# Changing a nanobody against ribosome-binding factor A

Target, ribosome-binding factor A from the Terrabacteria group: MSIKTERLANLLVKEISSILMTEIKDEDIKFVTITHLDLSSDLSYAKVYCTVLNDENRDKCIHDLNGAKGFIRSELMKRKLEMRKIPELNFVFDESIDYGNKIEKIIKEIHEND

Starting nanobody (numbered sequentially, not by an antibody scheme): QVQLQESGGGLVQAGGSLKLSCTASGLNFRILRMGWFRQIARKKREFVASILWDGGLTNYLDSVKGRFIISRDDAKNTLYLQMNSLKPEDTAVYYCAATVQYIIGGRPYYGTYWGQGTQVTVSS

The predicted pose of the binder on its target:
Amino acid sequence: MSIKTERLANLLVKEISSILMTEIKDEDIKFVTITHLDLSSDLSYAKVYCTVLNDENRDKCIHDLNGAKGFIRSELMKRKLEMRKIPELNFVFDESIDYGNKIEKIIKEIHEND
Amino acid sequence: QVQLQESGGGLVQAGGSLKLSCTASGLNFRILRMGWFRQIARKKREFVASILWDGGLTNYLDSVKGRFIISRDDAKNTLYLQMNSLKPEDTAVYYCAATVQYIIGGRPYYGTYWGQGTQVTVSS
């Protein structure tokens, strides 16, 4: 992503996080955390990466988020962000949480072998 | 890995107050979000409050709004829950939760963690 697109992606992460915390009443998504967002260069599409606390509810949480994406996009439009258009949203689970756990294990093994 | 340690639970009379703390410790991490959940006996763990670490935006369960105040101390990686006007129905094991970011070799990785829980008992 370009520097300009990165700035807009970070703005979207902040604004979507706010909407999820303040405007959504679904108990399953109250502690969903957005880790990063991939924004297309033409601003038409955003892939929103998320983590959940209860892995057993992962699929339900992502399904609920995507069911609410129209409402979330509507709330973004009300905020009158400095963007020429608001992208369509697609929420996905952030698989990098598995990589983080693997790297913690490697770090632990290094410390144990020192 | 990050470890979360809760403290501050105990027995208190209805109408009283308690302040819970949760400290995150570990290597090479920054906190993205922390929050409190509670588990009332034989029920599902329920959300109580959360805070986005950058900017400090908060959210609360409707039944605790105005009575509970979530806050943080960035320097200590510590989350707080000030619980006022406590009711017997607030009796539960309270759990701290966190989502963190790891920066290893300039790349971000993420982890989600729970604390061990601290008992809060509110007597009538």

All structures and binding effects described here were computed, not measured in a laboratory.

## Trial 1: L52V

The call for L52V was that predicted binding fell sharply against the starting design. In CDR2, L52 had rested against the target's helical M21; with valine, no reliable complex emerged. Valine is shorter and branches nearer the backbone, so it may have failed to reach the methionine.

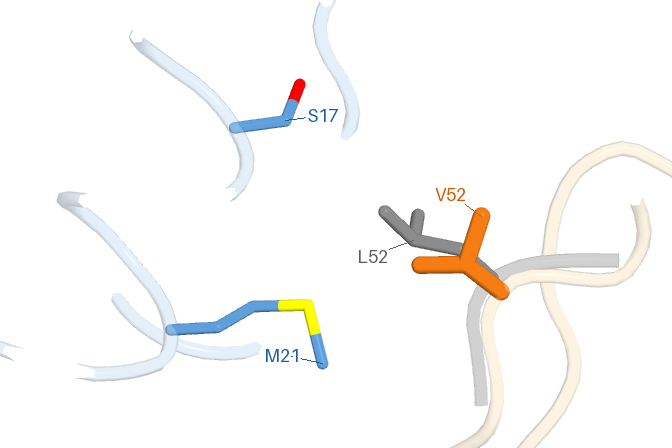
L52V near target S17 and M21, with the old side chain gray, the new one orange and target residues blue. Throughout, dashed lines are the polar contacts of just the one model drawn; some don't hold up in repeat predictions, and the text doesn't count them.

## Trial 2: N59L/Y102R/Y113R

If N59L/Y102R/Y113R were made, binding would probably be compromised. Both new CDR3 arginines formed salt bridges with target E104, where the tyrosines had offered little. In CDR2, L59 touched target M21 and K30 but could not make asparagine's hydrogen bond to the M21 backbone. The binder's S50 and Y109 also lost contacts, and the added charge pairs apparently did not compensate.

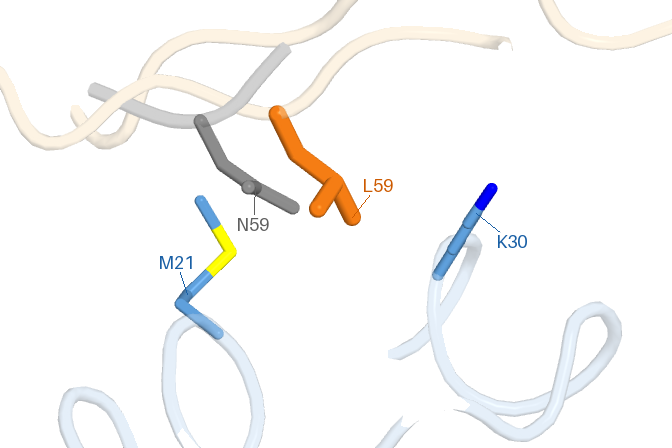
N59L beside target M21 and K30.

## Trial 3: S50N/Y110F/Y113I

For the S50N/Y110F/Y113I variant, predicted affinity declined. CDR2 position 50 traded target F31 for M21, and I113 had no stable partner. In CDR3, F110 still lay against target T35 but, lacking tyrosine's hydroxyl, no longer hydrogen-bonded to its backbone. That was a plausible cost, though several hydrophobic contacts disappeared elsewhere too.

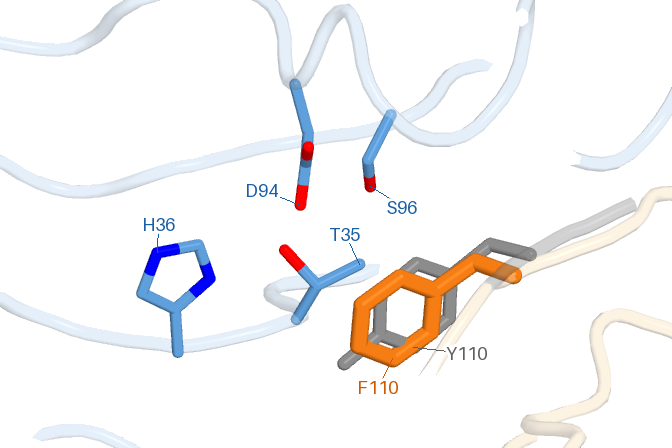
Y110F with target T35, H36, D94 and S96.

## Trial 4: L32T

L32T drew a call of much weaker predicted binding. The CDR1 leucine had leaned on T33 in a target strand, and the variant could not be placed with confidence. A smaller, more polar threonine probably covered that spot poorly or supported the loop less well.

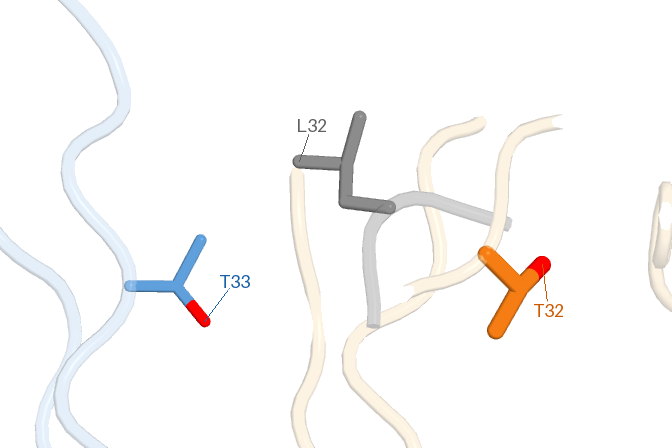
L32T next to target T33.

## Trial 5: G35T/Y110I/Y113H

Making G35T/Y110I/Y113H would probably damage binding severely. No dependable binding mode remained. The binder's G35 and Y113 had only grazed target F31 and L53, respectively, whereas Y110 had both packed and hydrogen-bonded at target T35. Isoleucine has neither ring nor hydroxyl, but its share of the loss could not be separated.

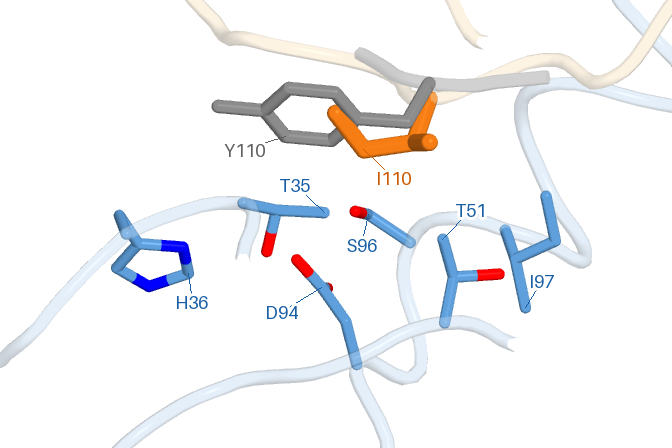
Y110I among target T35, H36, T51, D94, S96 and I97.

## Trial 6: N59L/I104Y/G111V

With N59L/I104Y/G111V, computed affinity dropped steeply, and the complex became uncertain. In CDR3, I104 had nestled against target I103 and I107, and G111 had brushed target I97. Since N59L had allowed a defined complex in trial 2, I suspected the added bulk in CDR3, or the loss of glycine's flexibility.

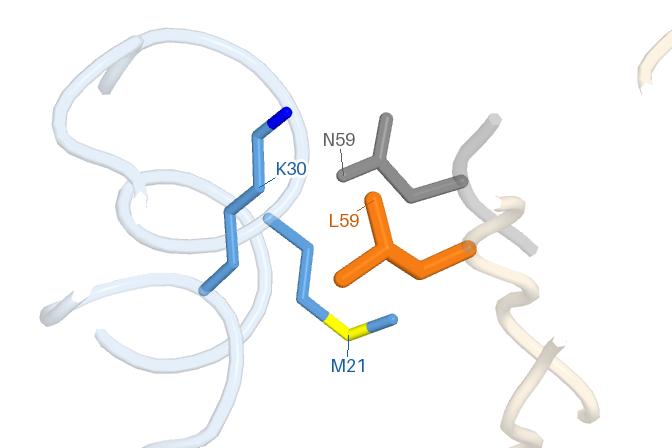
N59L shown with target M21 and K30.

## Trial 7: M34V/Y110K

The prediction for M34V/Y110K was a large loss of binding. The variant found no convincing position on the target. CDR1's M34 had scarcely met target F31, but valine could have disturbed the nanobody's own packing. Lysine, meanwhile, put a flexible, charged chain where a ring had covered target T35.

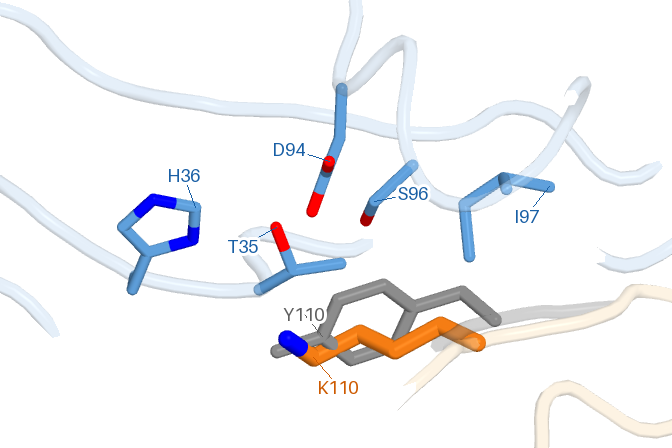
Y110K near target T35, H36, D94, S96 and I97.

## Trial 8: G35T/Y102W

Had G35T/Y102W been made, binding would probably have suffered. W102 spread over target G100, I103 and E104, far more than tyrosine had, while the binder's T35 merely skimmed target L53. However, the binder's R33, F47 and S50 lost their respective contacts with target M21, K30 and F31, although F47 picked up F31. The extra aromatic surface may have come at the expense of that patch.

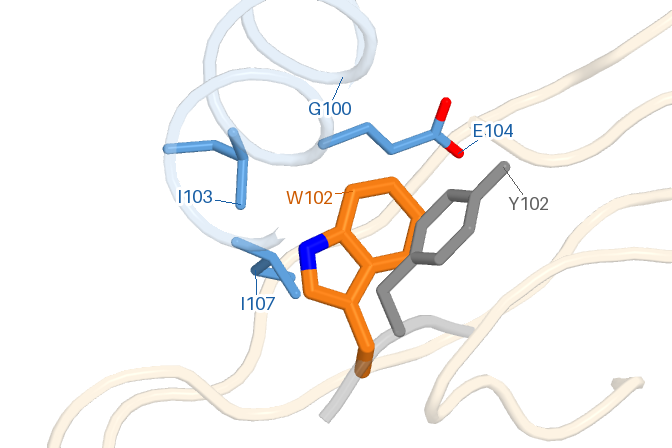
Y102W with target G100, I103, E104 and I107.

## Trial 9: R33N/R107E

For R33N/R107E, predicted affinity fell a long way, leaving no trustworthy complex. CDR1's R33 had lain against target M21 and F31 and hydrogen-bonded to the backbone of K30 and V32. Asparagine may have been too short to reach that backbone. The binder's R107 had no lasting contact, though reversing its charge could also have mattered.

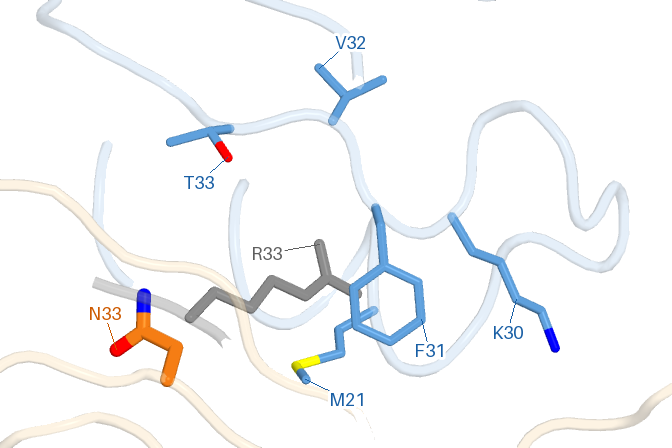
R33N with target M21, K30, F31, V32 and T33.

## Trial 10: G35K/L52K/A97L

The call on G35K/L52K/A97L was that modelled binding went far down. No credible arrangement was found. The binder's small G35 and A97 had sat by target F31, with A97 also touching L53, so larger residues probably crowded this hydrophobic patch. L52K additionally placed a charge where leucine had met target M21.

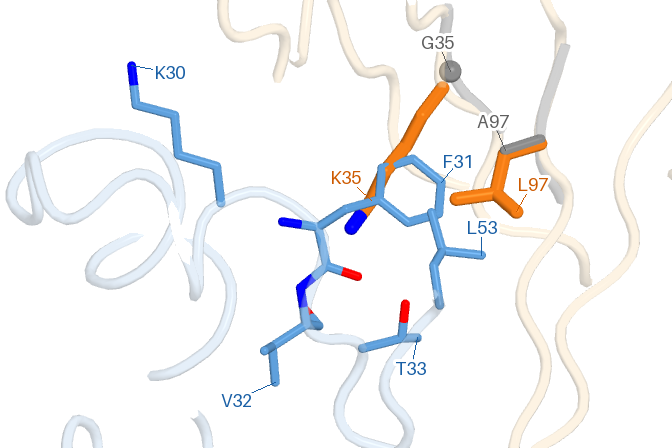
A97L and G35K laid onto the earlier design's pose, with target K30, F31, V32, T33 and L53.

## Trial 11: L32F/G35N

If L32F/G35N were introduced, binding would probably be badly impaired. The complex was again unresolved. Phenylalanine may have been too bulky for leucine's place on target T33, which, together with L32T, would suggest a narrow size preference. Asparagine could equally have crowded target F31.

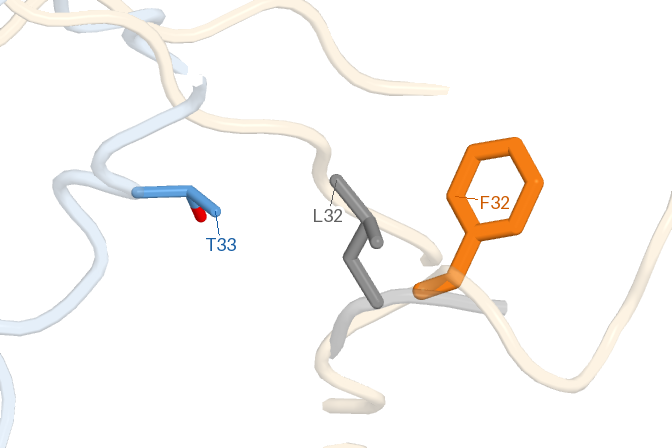
L32F laid onto the earlier design's pose, beside target T33.

## Trial 12: Y102E/T112N

For the Y102E/T112N variant, predicted affinity improved, and it replaced the starting design as the running best. E102 gave up tyrosine's faint contact with target E104, while N112, also in CDR3, touched target L53 as threonine had. Framework F47 gained target F31, and the binder's N59 lost its hydrogen bond. These contacts did not readily explain the gain or assign it to either change.

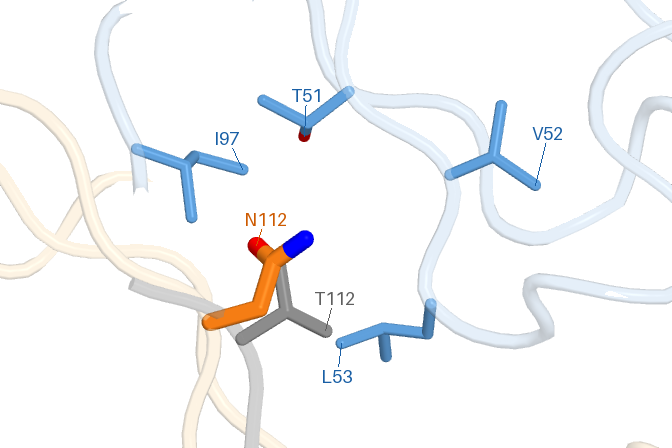
T112N with target T51, V52, L53 and I97.

## Trial 13: S50L/N112T

S50L/N112T was called as a steep fall in predicted binding from the running best. Its placement on the target was unreliable. Threonine at 112 had been compatible with the starting complex, so suspicion fell more on leucine, which may not have fitted where the small S50 met target F31.

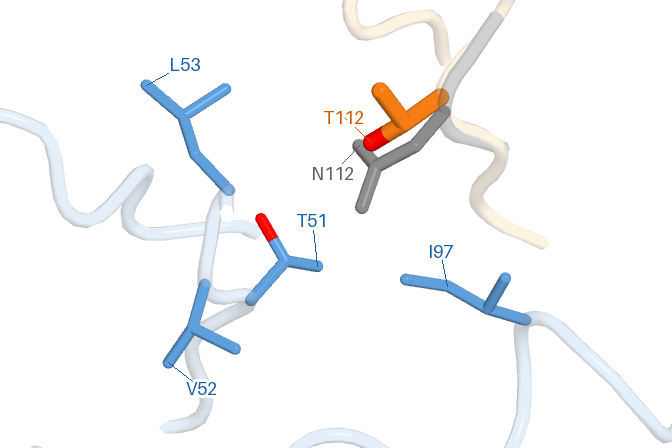
N112T with target T51, V52, L53 and I97.

## Trial 14: R33Q

If R33Q were made, binding would probably be improved, so it joined the running best. Glutamine gave up arginine's contact with target M21 and its bond to the K30 backbone. It kept the F31 contact and the V32 backbone bond, and added a hydrogen bond to target T33. Its amide, one carbon further out than asparagine's, seemed well placed for this strand. Nearby, the binder's L52 gained target S17, although L57 lost M21 and F47 lost F31.

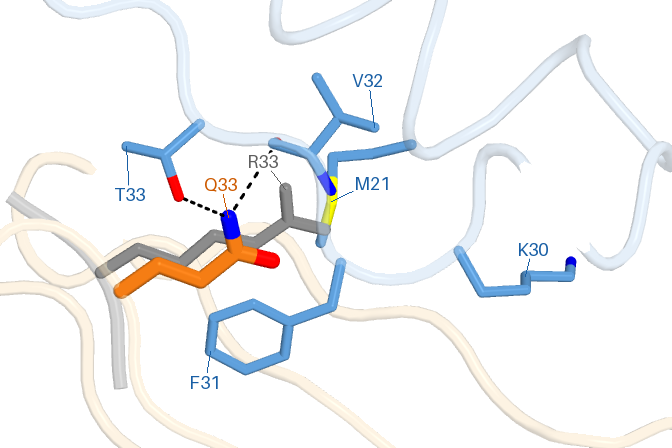
R33Q with target M21, K30, F31, V32 and T33.

## Trial 15: N28S/L57I/R107K

With N28S/L57I/R107K, computed affinity rose, and all three changes were carried forward. CDR2's L57 had been touching only target S18; isoleucine reached both S18 and M21, and the binder's F47 regained target F31. Positions 28 and 107 had no persistent contacts before or after. A closer fit of the branched side chain to the helix was the likeliest explanation, but was not tested alone.

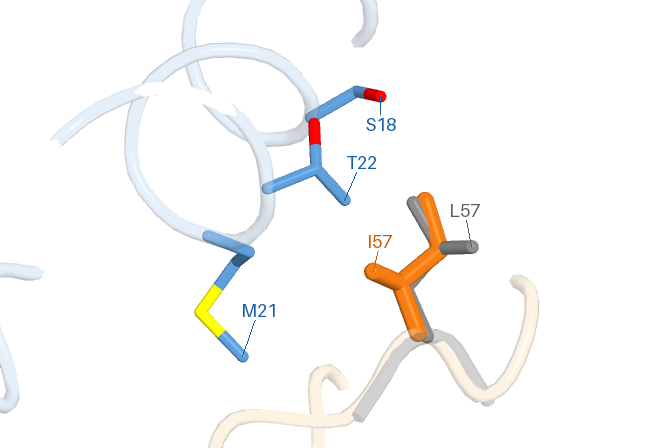
L57I beside target S18, M21 and T22.

## Trial 16: Q101E

The call for Q101E was that predicted binding stayed about flat, and the running best was kept. Neither glutamine nor glutamate at this CDR3 position held a contact with the target, so the new charge presumably had little to act on.

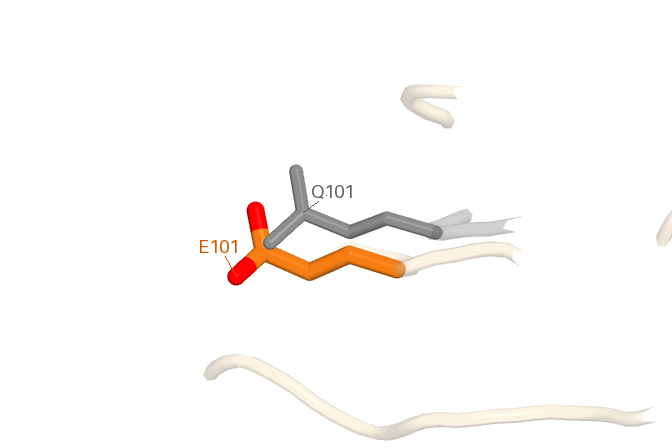
Q101E, with no target residue close enough to be drawn.

## The resulting design

The best design came from trial 15 and carried N28S/R33Q/L57I/Y102E/R107K/T112N. It was predicted to bind far better than the start, with a confidently modelled interface.

Final sequence: QVQLQESGGGLVQAGGSLKLSCTASGLSFRILQMGWFRQIARKKREFVASILWDGGITNYLDSVKGRFIISRDDAKNTLYLQMNSLKPEDTAVYYCAATVQEIIGGKPYYGNYWGQGTQVTVSS

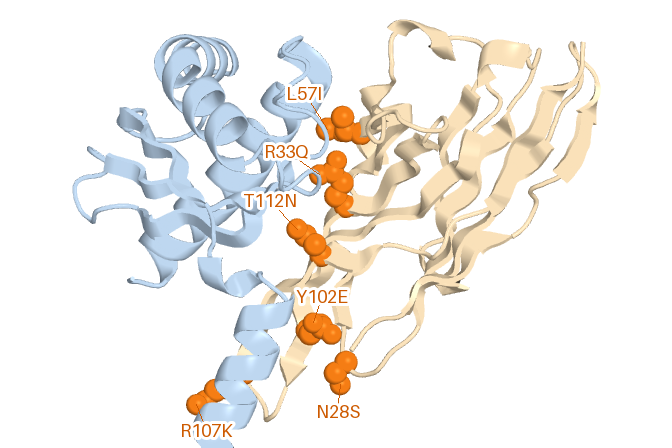
The whole final complex, with the target pale blue, the binder pale orange and side chains that differ from the start as orange spheres.

## What this target wants from a binder

The predictions favored a close hydrophobic fit around target F31 and L53. The binder's framework aromatics F37, F47 and W114 supplied it, alongside small residues at 35, 50 and 97. N112 lay against target L53 and I97.

Along the target's V32–T35 strand, they favored well-placed hydrogen bonds within that packing. The clearest case was glutamine at binder position 33, bonding to target V32 and T33. Tyrosine at 110 bonded to the target's T35 backbone, while the binder's L32 and T99 covered target T33.

On the helix bearing target S17, S18 and M21, the preferred design used aliphatic side chains, leucine at 52 and isoleucine at 57. The binder's N59 also touched M21, and its D54 formed a salt bridge with target K14.

The predictions argued most directly against L52V and L32T. Variants that enlarged binder positions 35, 50 or 97, or replaced Y110, also fared worse, though always with other changes present. Designs that added salt bridges or aromatic surface at target E104 showed no predicted benefit, so the modelling favored preserving the fit around target M21, F31, T33 and L53 over reaching for that more distant site.